# Mutating a nanobody against an XRE-family regulator

The target was a bacterial transcriptional regulator of the XRE family, or possibly one domain of it.

Target sequence: MHDYDIRSKIGLRIKELRAERGVSQEEFANLIGMSRSYFGEVETGKRNVAAVNLEKIAKGLGVSLAEFFDSEFFGE

Starting nanobody (VHH): QVQLQESGGGLVQAGGSLRLSCAASGRDISITFAGWYRQAPGKERELVATIMTEDSTLYADSVRGRFTIARDNAKNTVYLQMNSLNPEDTAVYYCNAFIRAGGYYRTTKYWGQGTQVTVSS

Predicted starting complex, target first:
């Protein structure tokens, strides 16, 4: 079963949006100036992403934070 | 309704240049993420170049140093400048864009219909 905590939901949403854009994990981390290790841990749900870093990720994906969280991943 | 229109393709001699354009039409729109893809006959579509927020760019290795992606937000247009073309660049080129329209916070993914680029030796 899925891990349902917020870290995992955020990671899955990032992966979904990144895959839609055809950019690899390494390429995306480099493009937004974020550590490859840190970003990998965020995307796999192992890290409680800092809000400033989440905003950086969303900006790089071309979405607002409102759109980032507008997903069934975050519903009940 | 939003539409993407590619233009600028055609036949060019090896070593030549072409500039592709991808214009998004629609009211109160902005392009938030865009790229160019290409598909040669019998092959899968492949990424050529991507432009992200603040003009961050990414290029496929096969085109790095020869192609340049750029955008003009006032015209809602994304460009691909293709220099030093060779026959292996022959393909249908597709524009892909994520576009925010009106007062919506959501973006929607659009594909153009494609423009043929043919590079002769």
């Amino acid at each position: 079963m899925h891990d349902y905590d917020i870290r995992s939901k955020i990671g899955l949403r990032i992966k979904e949006l990144r895959a839609e854009r055809g950019v690899s994990q390494e390429e995306f981390a480099n493009l937004i100036g974020m550590s490859r290790s840190y970003f990998g841990e965020v995307e796999t749900g192992k890290r409680n992403v800092a809000a400033v870093n989440l905003e950086k990720i969303a900006k790089g994906l071309g979405v607002s934070l409102a759109e980032f969280f507008d997903s069934e991943f975050f519903g009940e | 309704q939003v539409q993407l229109q590619e233009s600028g393709g055609g036949l060019v001699q090896a070593g030549g240049s072409l500039r592709l354009s991808c214009a998004a039409s629609g009211r109160d729109i902005s392009i938030t993420f865009a790229g160019w893809y290409r598909q040669a006959p019998g092959k899968e579509r492949e990424l050529v170049a991507t432009i992200m927020t603040e003009d961050s760019t990414l290029y496929a290795d096969s085109v790095r140093g020869r192609f340049t992606i750029a955008r003009d937000n006032a015209k809602n247009t994304v460009y691909l400048q293709m220099n030093s073309l060779n026959p292996e660049d022959t393909a249908v080129y597709y524009c892909n864009a994520f576009i925010r329209a009106g007062g919506y916070y959501r973006t929607t993914k659009y594909w153009g219909q494609g423009t043929q680029v043919t590079v002769s030796s």

Residues are numbered sequentially along each chain, not by an antibody scheme. All structures and binding effects described here were computed, not measured.

The starting nanobody lay across a patch of helices and loops. Its CDR2 placed Met52 and Leu58 against target Leu31, and Thr53 and Glu54 against target Lys59. In the middle, binder Phe33 and Phe98 rested on target Arg21, while binder Thr32 and the framework's Tyr37 hydrogen-bonded to the target backbone at Gly62 and Arg21, respectively. In CDR3, Tyr105, Arg106 and Thr107 met an acidic stretch comprising target Ala66, Glu67 and Asp70. Each candidate was made from the best design so far, called the parent, and all mutations were in the binder.

Candidate 1 carried Ser56→Asn/Lys109→Gln. Ser56 had grazed target Leu31, and Lys109 had hydrogen-bonded to the backbone of target Glu20. The complex was predicted to be tighter than with the starting design, so this became the parent. Asn56 still only grazed Leu31, Gln109 kept the backbone bond, and binder Arg100 lost its hydrogen bond to the backbone of target Gly62. These contacts did not explain the gain.

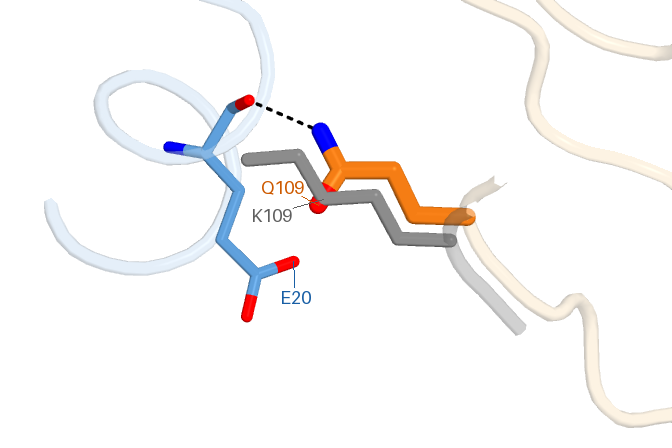
Lys109→Gln beside target Glu20, with the old side chain gray, the new one orange and the target blue. Only one of the repeated predictions is pictured each time, with dashes for its possible hydrogen bonds; only those that persist from model to model count as bonds in the text.

Candidate 2 carried Asn56→Ser/Arg106→Pro. Asn56 had brushed target Leu31, while Arg106 had lain against target Glu67 and formed a salt bridge with Asp70. The pair seemed to diminish predicted affinity sharply and was discarded. No reliable binding arrangement emerged. Proline cannot form the salt bridge and restricts the backbone, either of which might have hurt, although its effect was not separated from the reversion at 56.

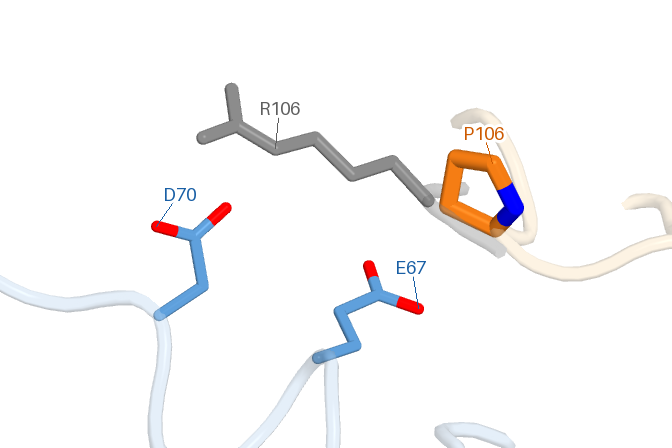
Arg106→Pro with target Glu67 and Asp70.

Candidate 3 tried Tyr105→His/Arg106→Ala. In the parent, Tyr105 covered target Ala66, Glu67 and Asp70 and hydrogen-bonded to Asp70, the salt-bridge partner of Arg106. The variant was one to drop, as it was predicted to bind worse. Its position on the target was uncertain. A smaller ring and a methyl group would plausibly offer the acidic stretch less surface and less opposing charge.

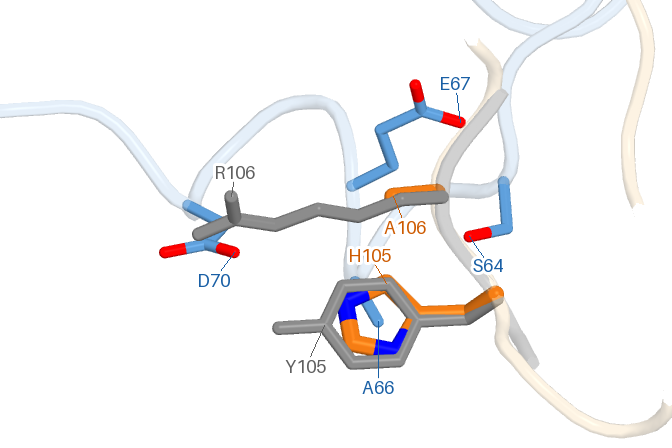
Tyr105→His/Arg106→Ala with target Ser64, Ala66, Glu67 and Asp70.

Candidate 4 introduced Phe98→Asn/Thr107→Val. Phe98 had rested on target Glu20 and Arg21, and Thr107 had hydrogen-bonded to target Glu67 through both backbone and side chain. The modelled complex was likely much looser than the parent's, so the parent stayed. The new contacts could not be assigned. Asparagine lacks the broad aromatic face and valine lacks threonine's hydroxyl, so either loss could have mattered.

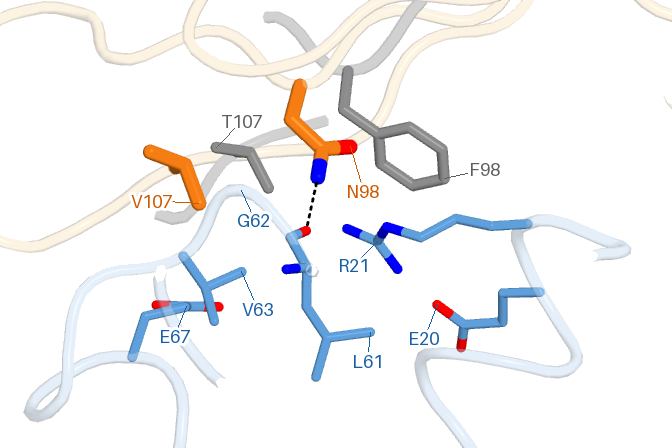
Phe98→Asn/Thr107→Val among target residues including Glu20, Arg21 and Glu67.

Candidate 5 carried Met52→Lys/Thr107→Glu. Met52 had nestled against target Leu31, Ile32 and Gly60, while Thr107 had bonded to target Glu67. These mutations appeared to cut computed affinity greatly and were not kept. With no dependable pose, the explanation was an inference: lysine brought a charge to a nonpolar patch, and glutamate risked repelling Glu67.

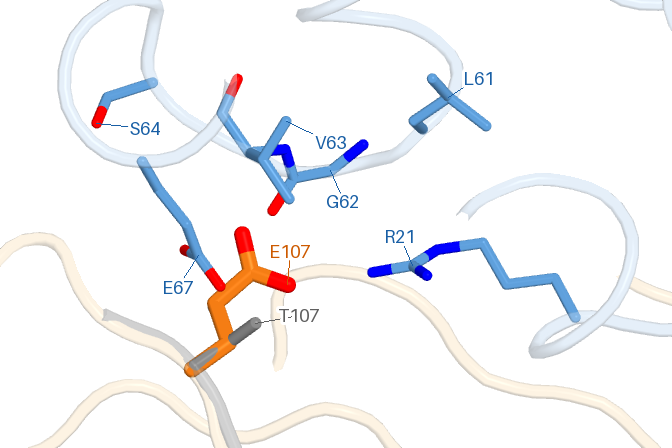
Thr107→Glu laid onto the parent's pose, with target Arg21, Leu61 through Ser64, and Glu67.

Candidate 6 combined Phe98→Tyr/Arg106→Asp. Phe98 had contacted target Glu20 and Arg21, and Arg106 had paired with target Asp70. This variant was dropped, with far worse predicted binding. It settled into no trustworthy orientation. Reversing a charge beside target Glu67 and Asp70 was a plausible cause, but the added hydroxyl at 98 could not be judged separately.

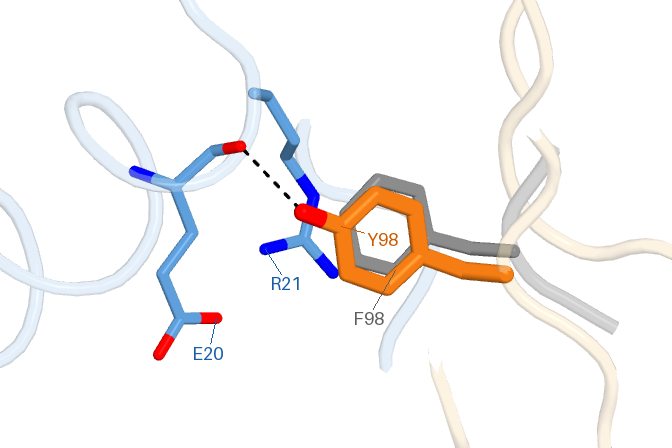
Phe98→Tyr with target Glu20 and Arg21.

Candidate 7 carried Asn56→Tyr/Leu58→Tyr in CDR2. Asn56 had lightly touched target Leu31, and Leu58 had leaned on target Glu27. The complex was expected to be far looser than with the parent, which was retained. The nanobody could not be placed with confidence. Two bulky rings so close together may have crowded this edge of the interface.

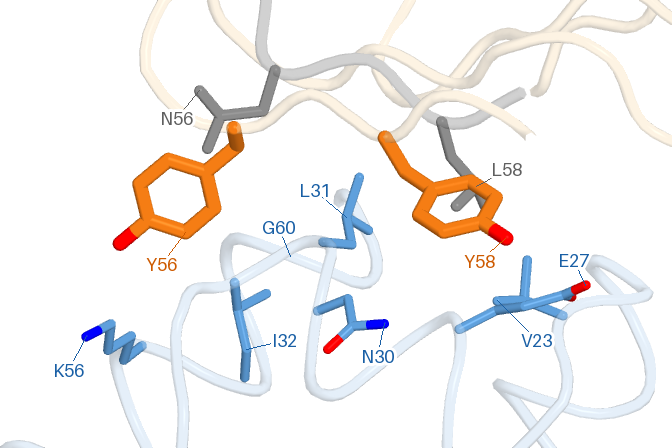
Asn56→Tyr/Leu58→Tyr among target residues including Glu27, Asn30 and Leu31.

Candidate 8 tried Leu58→Tyr/Arg100→Gly. Leu58 had contacted target Glu27, while Arg100 had skimmed target Gly62, Val63 and Ser64. The pair seemed to lower predicted affinity and was set aside. Tyr58 still met Glu27, but Gly100 made no lasting contact. The ring apparently added little, and glycine may have made CDR3 more flexible.

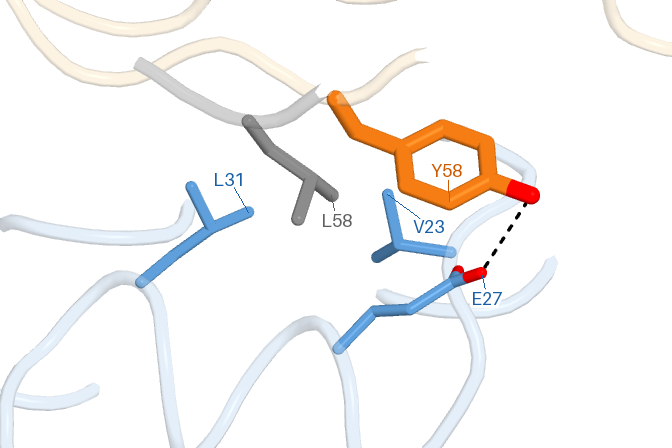
Leu58→Tyr with target Val23, Glu27 and Leu31.

Candidate 9 introduced Thr57→Tyr/Leu58→Tyr. Thr57 had just reached target Leu31, and Leu58 had sat against target Glu27. The variant was predicted to bind worse and was dropped. Tyr57 remained marginal, while Tyr58 touched target Asn30 as well as Glu27, so wider contact did not mean better modelled binding. Candidates 7 to 9 together suggested that tyrosine suited position 58 poorly, although it was never tested alone.

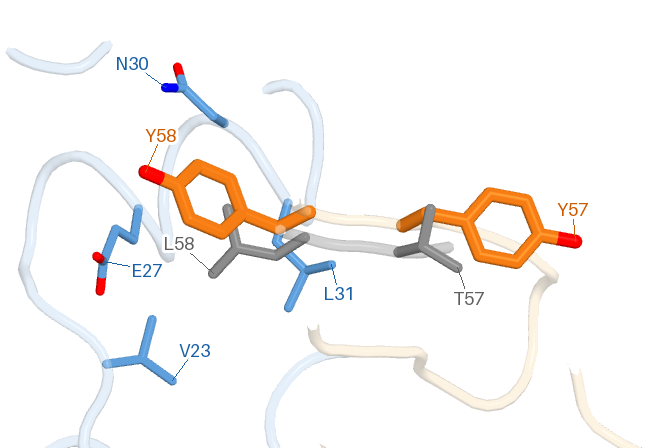
Thr57→Tyr/Leu58→Tyr with target Val23, Glu27, Asn30 and Leu31.

Candidate 10 carried Arg100→Ile/Tyr105→Lys. Arg100 had skimmed the target's Gly62 loop, and Tyr105 had covered target Ala66, Glu67 and Asp70. The computed complex was likely looser than the parent's, so neither mutation was kept. Ile100 found no stable partner, Lys105 only brushed Glu67, binder Phe33 gained contact with target Val23, and binder Arg106 came near the like-charged target Arg13. A positive charge at 105 seemed a poor substitute for tyrosine's ring and hydrogen bond, though Ile100 may have contributed.

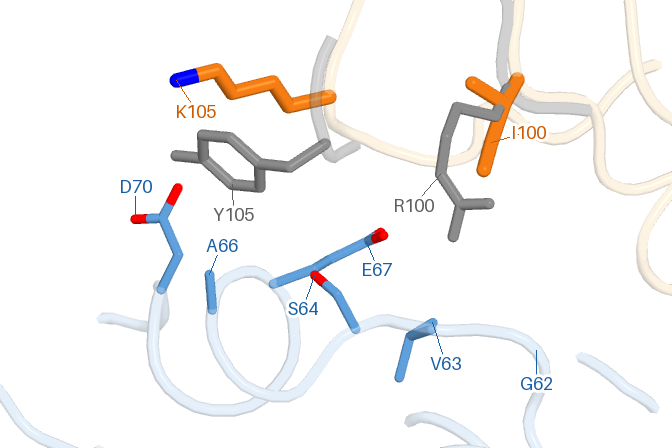
Arg100→Ile/Tyr105→Lys with target Gly62 through Ser64, Ala66, Glu67 and Asp70.

Candidate 11 combined Phe33→Tyr/Met52→Ile. Phe33 had pressed against target Arg21, Gly60 and Leu61, and Met52 against target Leu31, Ile32 and Gly60. The mutations seemed to enhance predicted affinity, making this the new parent. Tyr33 kept the same partners, while Ile52 retained Leu31 and Gly60 but gave up Ile32. The less flexible isoleucine may have been easier to hold in place, but neither mutation could be credited alone.

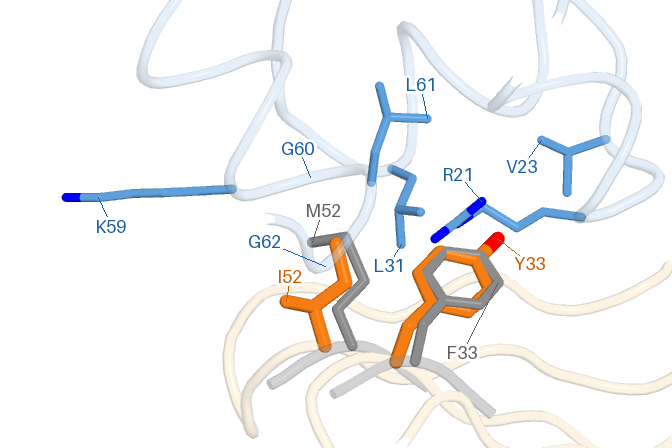
Phe33→Tyr/Met52→Ile among target residues including Arg21, Leu31, Gly60 and Leu61.

Candidate 12 tried Leu58→Ala/Thr107→Leu. In the new parent, Leu58 lay on target Glu27 and Leu31, and Thr107 touched and hydrogen-bonded to target Glu67. This was a variant to drop, with much worse expected binding. No convincing pose was found. Alanine probably gave up nonpolar contact, while leucine put bulk where a hydroxyl had served.

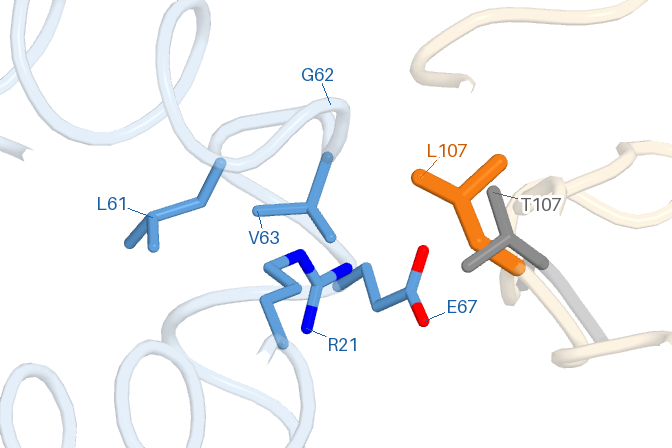
Thr107→Leu laid onto the parent's pose, with target Arg21, Leu61 through Val63, and Glu67.

Candidate 13 carried Ile52→Tyr/Thr107→Met. Ile52 had fitted against target Leu31 and Gly60, and Thr107 had bonded to target Glu67. The complex was predicted to be far looser, leaving the parent in place. Its geometry was too uncertain to interpret. Both larger side chains may have fitted poorly, and methionine, like the other replacements at 107, lacked threonine's hydroxyl.

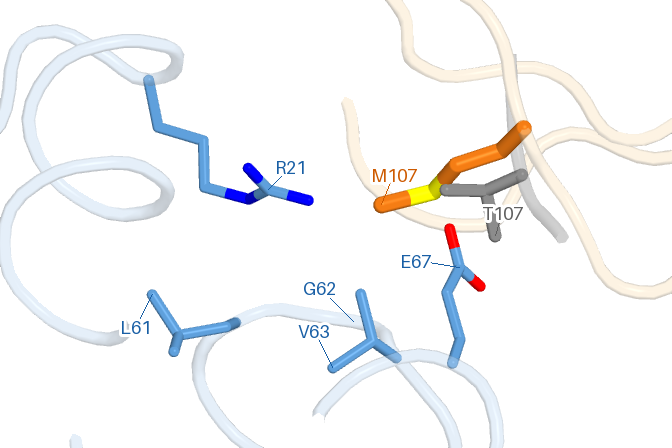
Thr107→Met with target Arg21, Leu61 through Val63, and Glu67.

Candidate 14 introduced Ser30→Thr/Glu54→Val. Neither old residue held a steady target contact in the parent, although Glu54 had formed a salt bridge with target Lys59 in the starting design. The pair appeared to raise computed affinity and was carried forward. Neither new residue engaged the target consistently, so the contacts left the gain unexplained.

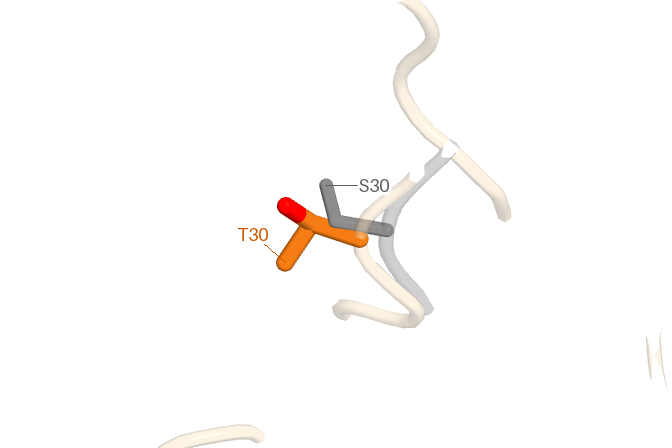
Ser30→Thr, with no target residue near enough to draw.

Candidate 15 carried Thr53→Glu/Val54→Thr. In the parent, neither side chain had a lasting partner on the target. The variant was a keeper, predicted to bind better, and became the parent. Glu53 and Thr54 also lacked steady contacts. Polar side chains might have suited an exposed part of CDR2, but nothing at the interface accounted for the result.

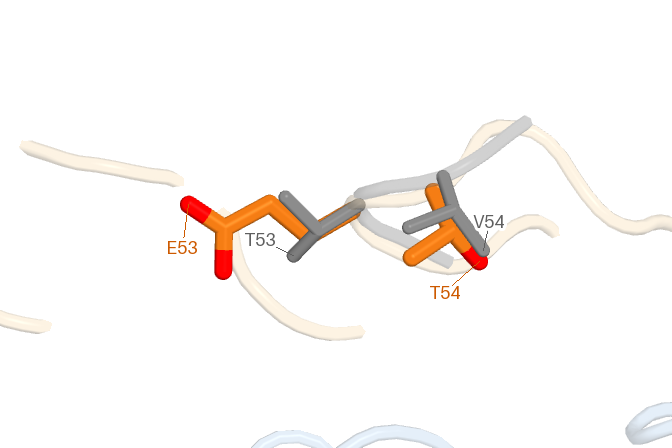
Thr53→Glu/Val54→Thr, with no target residue near enough to draw.

Candidate 16 combined Ile52→Met/Phe98→Arg. Ile52 had contacted target Leu31 and Gly60, and Phe98 had rested on target Arg21. The modelled complex was likely looser than the parent's and was not kept. Met52 additionally reached target Ile32 and Lys59, while Arg98 formed salt bridges with target Glu20 and Glu67 and touched Gly62 and Val63. Binder Tyr33 and Thr50 also gained contacts, but binder Asn56 and Arg106 lost their packing against target Leu31 and Glu67, respectively. The new salt bridges may not have repaid those losses and the cost of taking a charge out of water.

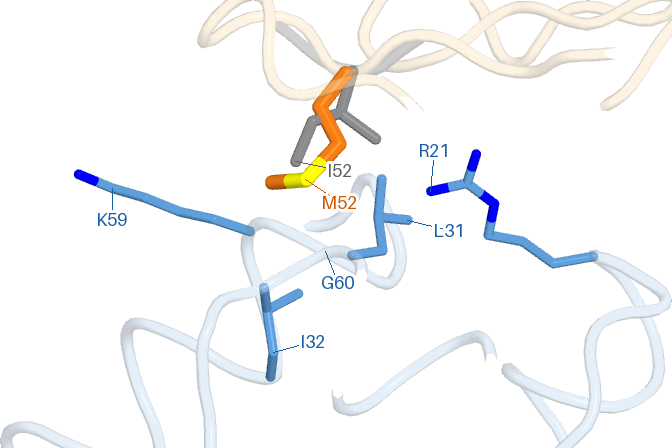
Ile52→Met with target Arg21, Leu31, Ile32, Lys59 and Gly60.

Candidate 17 tried Tyr33→Pro/Tyr105→Gln. Tyr33 had lain against target Arg21 and Leu61, while Tyr105 had covered the acidic stretch and hydrogen-bonded to target Asp70. The mutations seemed to diminish predicted affinity greatly and were discarded. No reliable placement emerged. Removing both rings probably weakened separate parts of the interface, and proline may also have distorted CDR1.

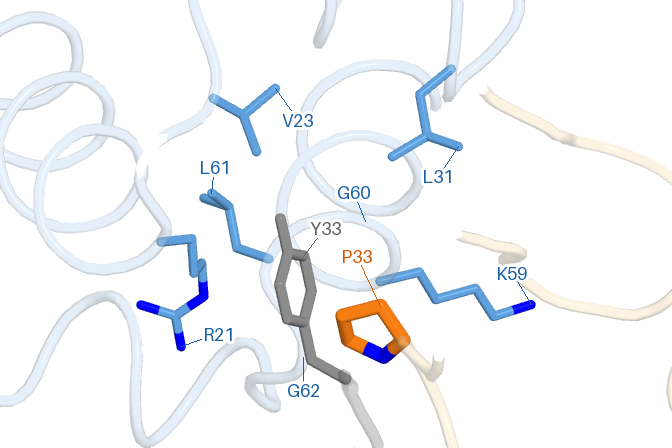
Tyr33→Pro among target residues including Arg21, Gly60 and Leu61.

The best design overall was candidate 15, which had a confidently modelled interface and far better predicted binding than the start. It differed from the start by Ser30→Thr/Phe33→Tyr/Met52→Ile/Thr53→Glu/Glu54→Thr/Ser56→Asn/Lys109→Gln.

Final sequence: QVQLQESGGGLVQAGGSLRLSCAASGRDITITYAGWYRQAPGKERELVATIIETDNTLYADSVRGRFTIARDNAKNTVYLQMNSLNPEDTAVYYCNAFIRAGGYYRTTQYWGQGTQVTVSS

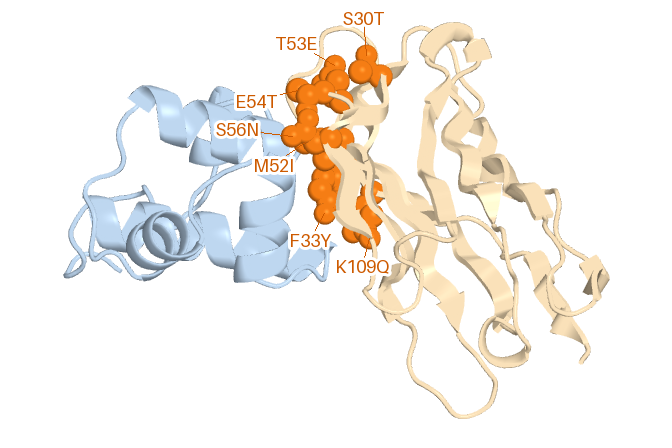
The whole final complex, with the target pale blue, the binder pale orange and the side chains that differ from the start as orange spheres.

Against the target's Glu67 and Asp70, the predictions favored a binder with a hydrogen-bonding aromatic at 105, a positive arginine at 106 and a small hydroxyl-bearing threonine at 107. Around target Arg21, they favored aromatic rings at binder positions 33 and 98, accompanied by hydrogen bonds to the target backbone from Thr32 and Tyr37, which were never mutated. Near target Leu31 and Glu27, they favored medium-sized nonpolar side chains, Ile52 and Leu58, with binder Asn56 bonding to the Leu31 backbone in the final model.

The predictions disfavored acidic residues at binder positions 106 and 107, proline at 33 or 106, lysine or tyrosine at 52, tyrosine or alanine at 58, and replacement of Phe98 or Tyr105. Because mutations always came in pairs, each single-position preference remained an inference. Overall, predicted gains came from conservative changes at the interface and from changes outside its steady contacts, with binder residues 105 to 107 left intact.